Client: The target is the molybdopterin synthase sulfur carrier subunit from Hyoosella rhizosphaerae: MRLVDDVTVTVRFFAAACRAAGAAEELVTVSEGTLLGELVDSLSVRSDELSRVLSRCQFLVDEEAVSNHDVVLRPGCTVDALPPFAGG

The starting binder is a nanobody: QVQLVESGGGLVQAGGSLRLSCAASGYFSGINFMGWFRQAPGKEREGVAAMMISEDLTLYADSVKGRFTISRDKGKNTVYLQMDSLKPEDTATYYCAAIKLSSVYWEALHWGQGTQVTVSS

How does it sit?

Consultant: The structures and binding effects here are model predictions, so experiments might show something different. Numbering is sequential along each chain, without an antibody scheme.

Binder Phe37, Ala50, Ile99 and Trp106 surround Phe85 in the target's tail. CDR2 lies against target Gln58, Leu60, Glu64 and Ala65, while CDR3 reaches target Phe14, Ala15 and Arg19. In the framework, Tyr60 makes a backbone hydrogen bond with target Phe85, and Asp62 forms a salt bridge with target Arg56.

Client: Binder Met52 rests on target Leu60. What does Met52 to Leu do?

Consultant: It is computed to be about neutral, so the starting design remains the running best. Leucine covers the same residue, suggesting that either hydrophobic side chain serves.

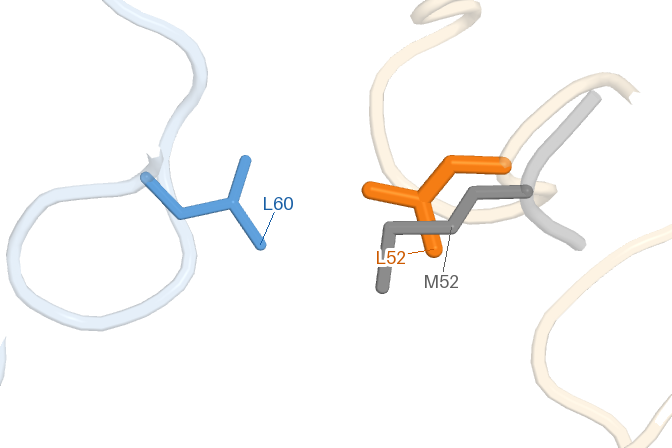
Met52 to Leu beside target Leu60, with the old side chain gray, the new one orange and target residues blue. Only one of the repeated predictions is pictured each time, with dashes for its possible hydrogen bonds; the description keeps to bonds found in a majority of the models.

Client: What about Glu55 to Gln, Ile99 to Asn and Ser103 to Gly? The originals meet target Glu64, Phe85 and the Ala15 backbone, respectively.

Consultant: This mutant is computed to be unfavorable, and its placement is uncertain. A polar asparagine beside the target's phenyl ring could hurt, as could a looser CDR3.

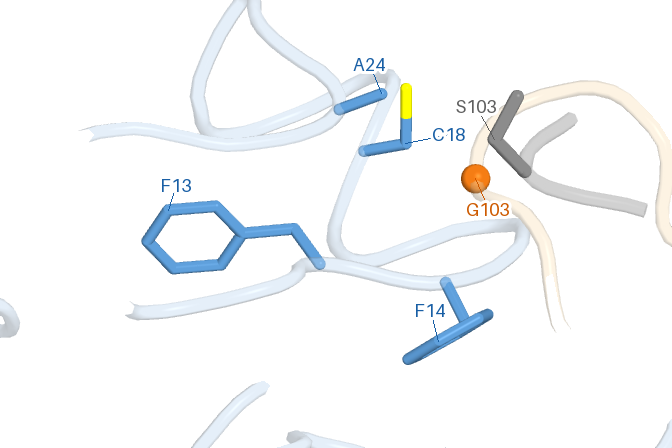
Ser103 to Gly, with target Phe13, Phe14, Cys18 and Ala24.

Client: The backbone of binder Thr58 hydrogen-bonds to target Gln58. How does Thr58 to Pro fare?

Consultant: The substitution is computed to be favorable and joins the running best. That bond persists, and binder Glu55 gains one to the target's Ala65 backbone, though binder Leu57 leaves target Leu82. Proline may hold CDR2 in a suitable shape.

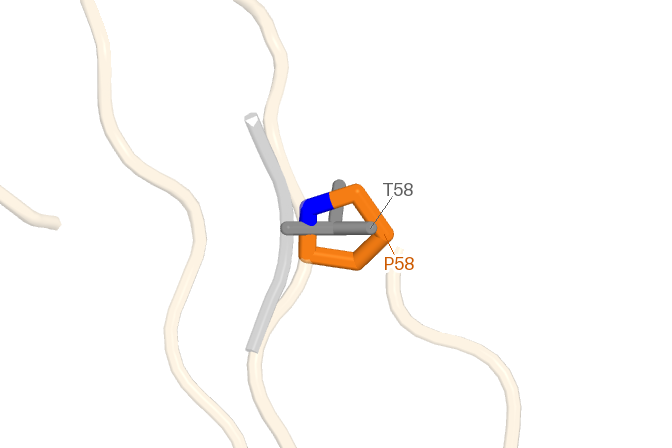
Thr58 to Pro in the binder's CDR2.

Client: And Glu55 to Leu, Leu57 to Tyr and Val104 to Pro? Glu55 touches target Glu64 and Ala65, Leu57 touches Ala65, and Val104's backbone bonds to target Arg19.

Consultant: Together they are computed to be unfavorable. Tyr57 hydrogen-bonds to target Gln58 and spreads over its neighbors, Pro104 adds target Cys18, and Leu55 shifts to target Glu63. However, the hydrogen bonds from binder positions 55 and 58 disappear, which may outweigh the added packing.

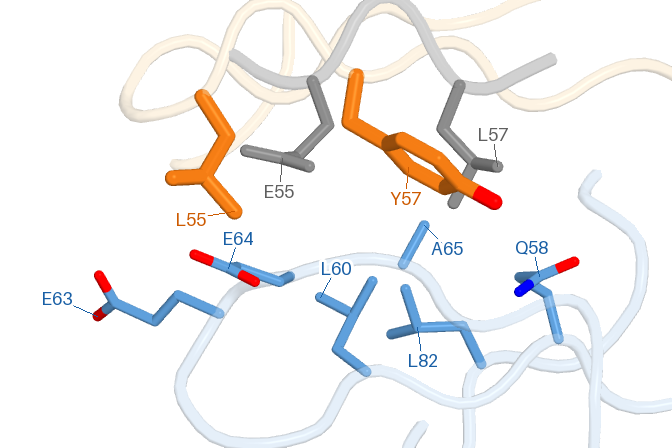
Leu57 to Tyr and Glu55 to Leu, with target Gln58, Leu60, Glu63 and Ala65.

Client: From those same contacts, what about Glu55 to Gly with Val104 to Ser?

Consultant: The pair is computed to be unfavorable. Ser104 keeps the backbone bond to target Arg19, but Gly55 makes no lasting contact, so losing the glutamate is the likelier cause.

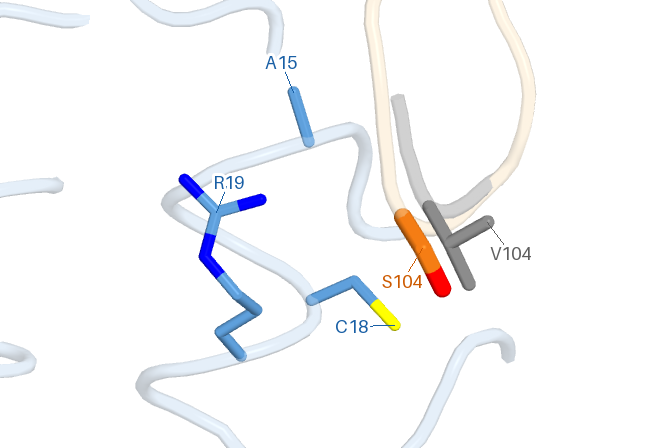
Val104 to Ser, with target Ala15, Cys18 and Arg19.

Client: Suppose Glu55 to Gly comes with Pro58 to Thr, changing the residues bonded to target Ala65 and Gln58?

Consultant: That is computed to be strongly unfavorable, with no dependable binding geometry. Adding glycine while removing proline plausibly leaves CDR2 too flexible.

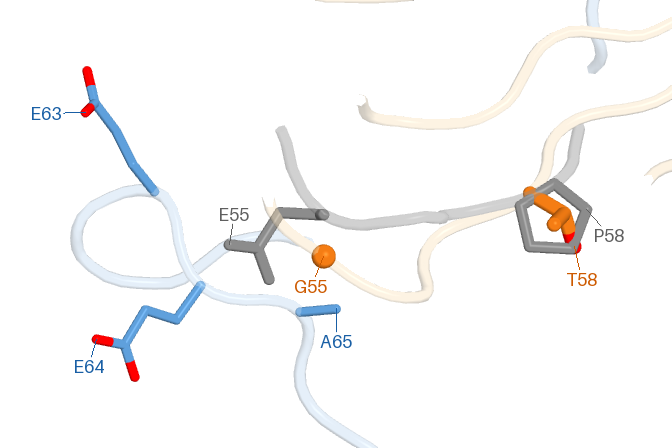
Glu55 to Gly and Pro58 to Thr, with target Glu63, Glu64 and Ala65.

Client: Binder Ala50 and Ile99 both touch target Phe85. What happens with Ala50 to Tyr and Ile99 to Phe?

Consultant: The result is computed to be highly unfavorable, and the binder cannot be placed reliably. Two added rings probably crowd the space that target Phe85 needs.

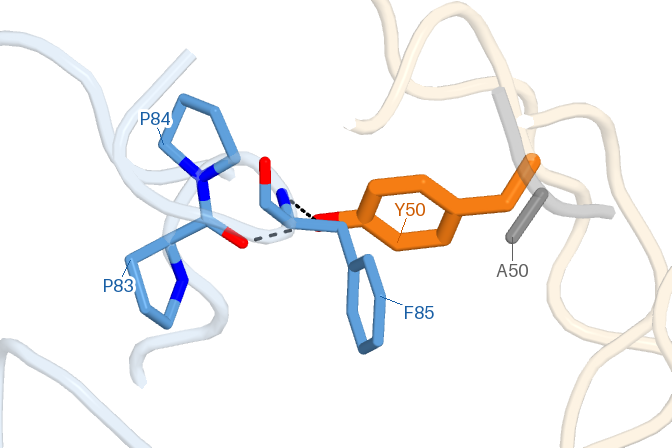
Ala50 to Tyr, with target Pro83, Pro84 and Phe85.

Client: How about Tyr105 to Glu and Trp106 to Phe? Tyr105 has no stable partner, and Trp106 lies against target Phe85.

Consultant: This mutant is computed to be favorable and becomes the running best. Phe106 contacts target Ala15, Pro83 and Phe85, while Glu105 grazes Ala15. Binder Ser102 gains a backbone bond with target Ala15, and binder Ser103 reaches target Cys18. The smaller ring may let CDR3 settle closer, although neither substitution is isolated.

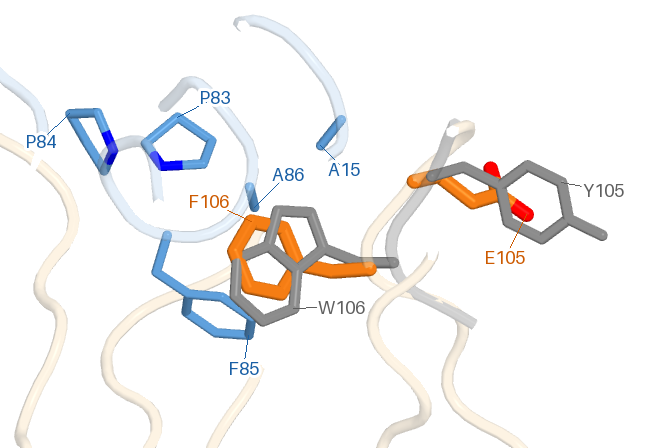
Trp106 to Phe and Tyr105 to Glu, with target Ala15, Pro83 and Phe85.

Client: What of Met52 to Leu with Ser102 to Thr? The originals meet target Leu60 and the Ala15 backbone.

Consultant: The combination is computed to be favorable, and both carry forward. The contacts are unchanged and do not explain the gain. Leu52 alone is neutral in the starting design, which hints at threonine steadying CDR3, but the background differs.

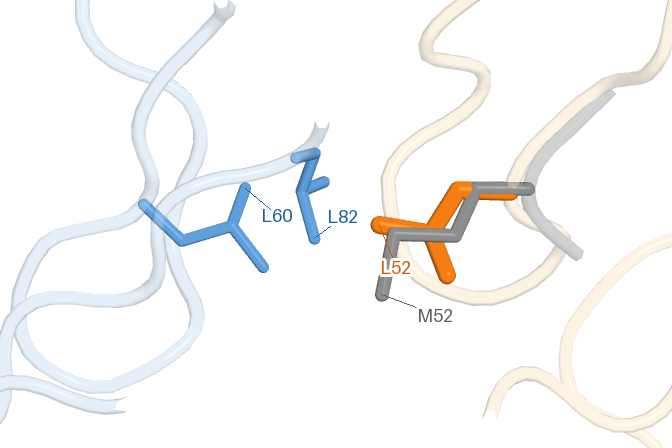
Met52 to Leu, with target Leu60 and Leu82.

Client: And Glu55 to Val with Glu107 to Leu? Glu55 sits against target Glu64 and bonds to Ala65, while Glu107 has no regular contact.

Consultant: They are computed to be unfavorable. Leu107 finds no partner, Val55 only brushes the target, and binder Thr102 loses its bond to target Ala15. Valine's side chain cannot accept a backbone hydrogen bond as glutamate does, which probably contributes.

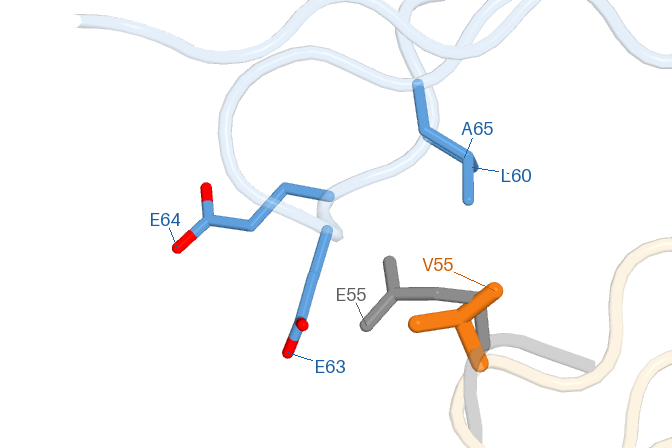
Glu55 to Val, with target Leu60, Glu63, Glu64 and Ala65.

Client: Binder Val104 bonds through its backbone to target Arg19. What does Val104 to Asp do?

Consultant: It is computed to make little difference and is not kept. The backbone bond remains and no salt bridge appears, so a nearby arginine does not guarantee a benefit from negative charge.

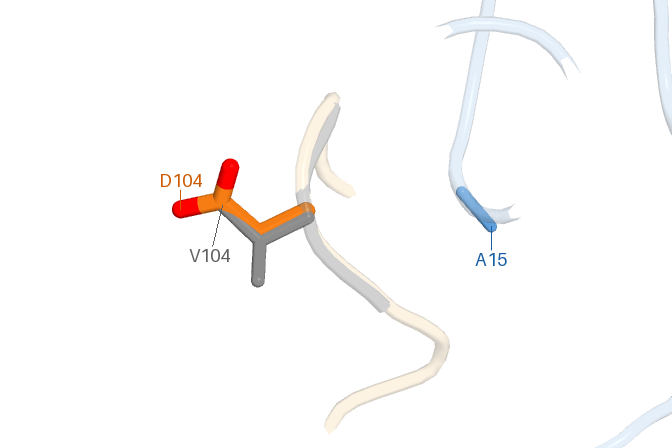
Val104 to Asp, with target Ala15.

Client: What about Pro58 to Asn and Ser103 to Tyr? Pro58 bonds to target Gln58, while Ser103 bonds to target Ala15 and touches Cys18 and Ala24.

Consultant: This pairing is computed to be unfavorable. Both backbone bonds survive and Tyr103 adds target Phe14, so the contacts offer no clear reason. Losing proline's rigidity is one possibility.

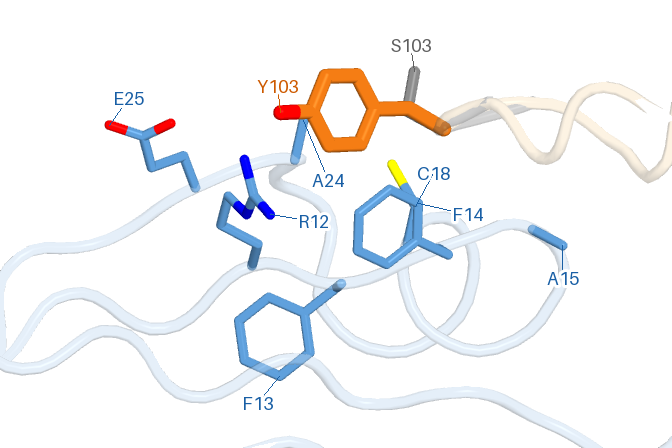
Ser103 to Tyr, with target Phe14, Ala15, Cys18 and Ala24.

Client: Binder Leu52 covers target Leu60, and binder Leu57 meets target Gln58 and Ala65. How do Leu52 to Tyr and Leu57 to Ser fare?

Consultant: They are computed to be markedly unfavorable, leaving no trustworthy pose. Tyrosine may be too bulky against the target strand, and serine too small and polar to cover it.

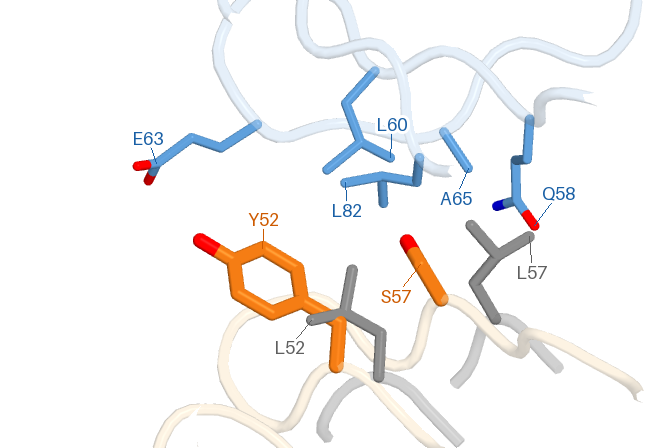
Leu57 to Ser and Leu52 to Tyr, with target Gln58, Leu60 and Ala65.

Client: Consider Glu55 to Asp, Val104 to Thr and Phe106 to Val. The first two bond to target Ala65 and Arg19, and Phe106 touches target Ala15, Pro83 and Phe85.

Consultant: That set is computed to be strongly unfavorable, with the interface unresolved. Aspartate may fall short of the target backbone, and valine may leave a gap beside target Phe85.

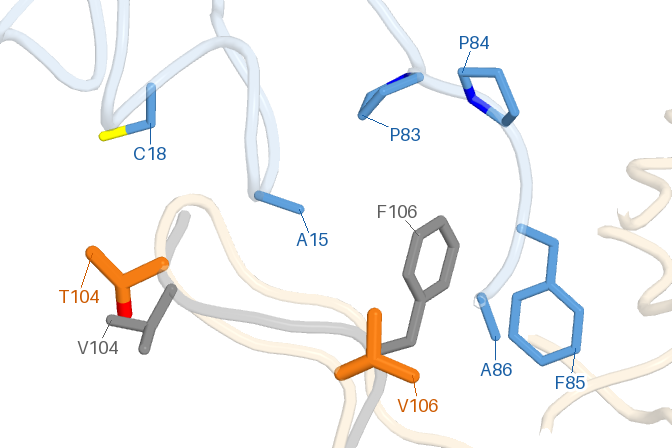
Phe106 to Val and Val104 to Thr, with target Ala15, Cys18, Pro83 and Phe85.

Client: What if Glu55 to Val accompanies Val104 to Gly, again at the bonds to target Ala65 and Arg19?

Consultant: The mutant is computed to be very unfavorable. Val55 loses its bond, and Gly104 bonds to target Ala15 instead of Arg19, while binder Thr102 lets go of Ala15. Glycine may let CDR3 slip, compounding the loss in CDR2.

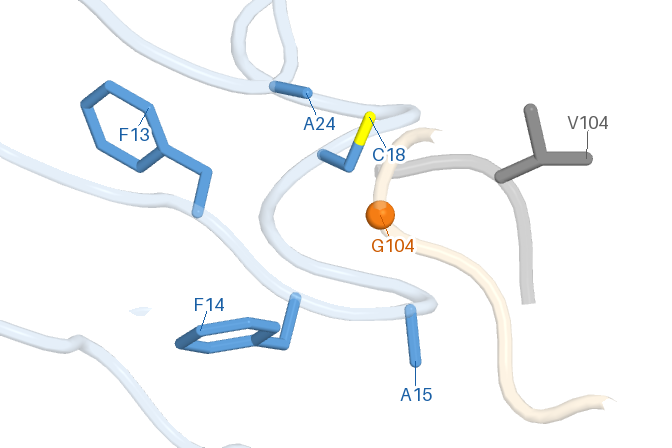
Val104 to Gly, with the old binder laid onto the new pose beside target Phe14, Ala15 and Cys18.

Client: And Leu52 to Ile, Leu59 to Phe and Leu101 to Phe? On the target, the first touches Leu60, the second Gln58 and Phe85, and the third Phe14.

Consultant: These are computed to be unfavorable by a wide margin, and no reliable arrangement emerges. All remain hydrophobic, so shape or size is the likely problem, though no single position can be blamed.

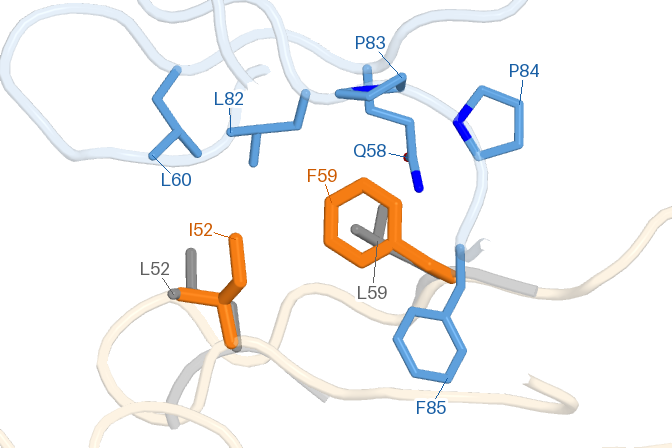
Leu59 to Phe and Leu52 to Ile, laid onto the earlier design's pose beside target Gln58, Leu60 and Phe85.

Client: What about Asn32 to Asp, Ser103 to Pro and Val104 to Leu? Asn32 in CDR1 lacks a steady contact, and the others bond through their backbones to target Ala15 and Arg19.

Consultant: The trio is computed to be favorable and becomes the running best. Both bonds persist, Pro103 rests on target Ala24, and Asp32 stays unengaged, though binder Thr102 loses its Ala15 bond. Proline may preorganize CDR3, but the credit cannot be divided.

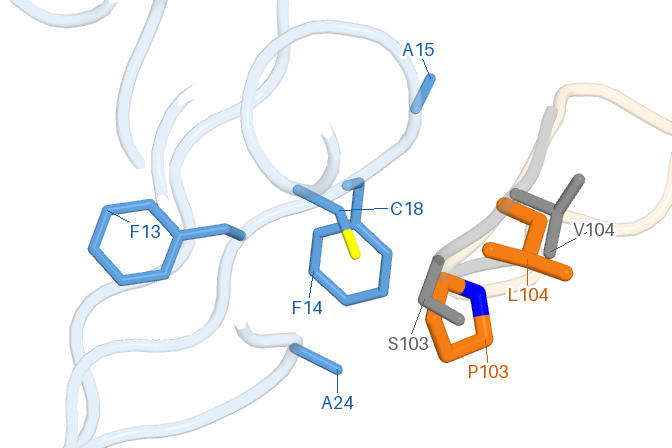
Ser103 to Pro and Val104 to Leu, with target Phe14, Ala15, Cys18 and Ala24.

Client: How do Pro58 to Thr and Thr102 to Gln compare? Pro58 bonds to target Gln58, and Thr102 skims target Phe14 and Ala15.

Consultant: They are computed to be strongly unfavorable. Both positions keep their contacts, which leaves the drop unexplained. A cost in loop rigidity would fit the other mutants that remove Pro58, though Gln102 may contribute.

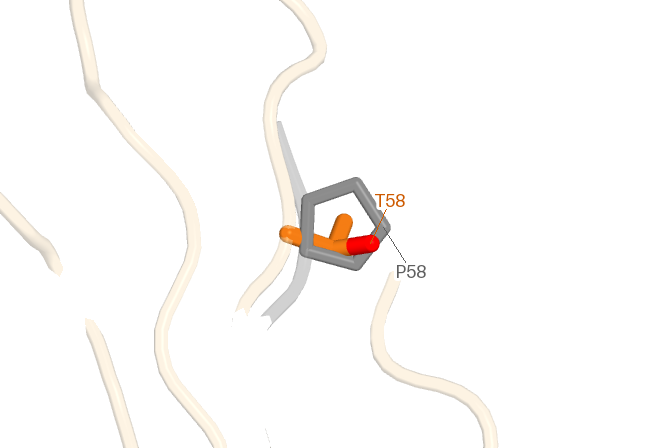
Pro58 to Thr in the binder's CDR2.

Client: Which design is best overall?

Consultant: It carries Asn32 to Asp, Met52 to Leu, Thr58 to Pro, Ser102 to Thr, Ser103 to Pro, Val104 to Leu, Tyr105 to Glu and Trp106 to Phe. It is computed to be far more favorable than the start, with a confidently predicted interface.

Its sequence is: QVQLVESGGGLVQAGGSLRLSCAASGYFSGIDFMGWFRQAPGKEREGVAAMLISEDLPLYADSVKGRFTISRDKGKNTVYLQMDSLKPEDTATYYCAAIKLTPLEFEALHWGQGTQVTVSS

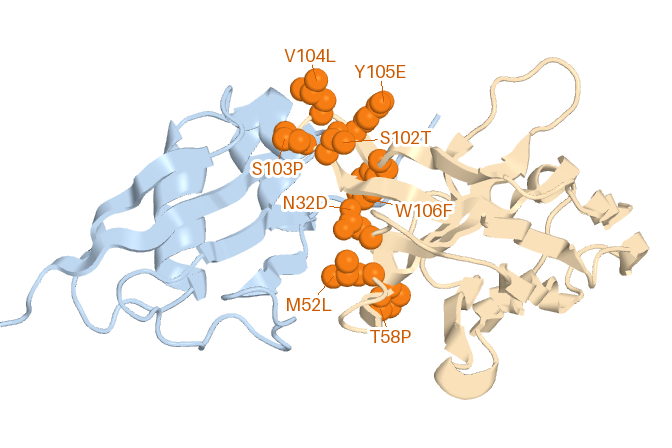
The whole complex, with the target pale blue, the binder pale orange and side chains that differ from the start as orange spheres.

Client: What does this target want from a binder?

Consultant: The predictions favor a fitted hydrophobic pocket around target Phe85, built from binder Phe37, a small Ala50, aliphatic Leu59 and Ile99, and aromatic Phe106. Binder leucines at 52, 57 and 101 cover the target's strands, Glu55 reaches the target's Ala65 backbone, and Asp62 pairs with target Arg56. Binder positions 47, 58, 60, 103 and 104 supply backbone hydrogen bonds, with proline favored at 58 and, less certainly, at 103.

They argue against replacing Glu55 or Pro58, putting glycine into the contact loops, and crowding or hollowing out the hydrophobic contacts, although most of that evidence comes from combined substitutions.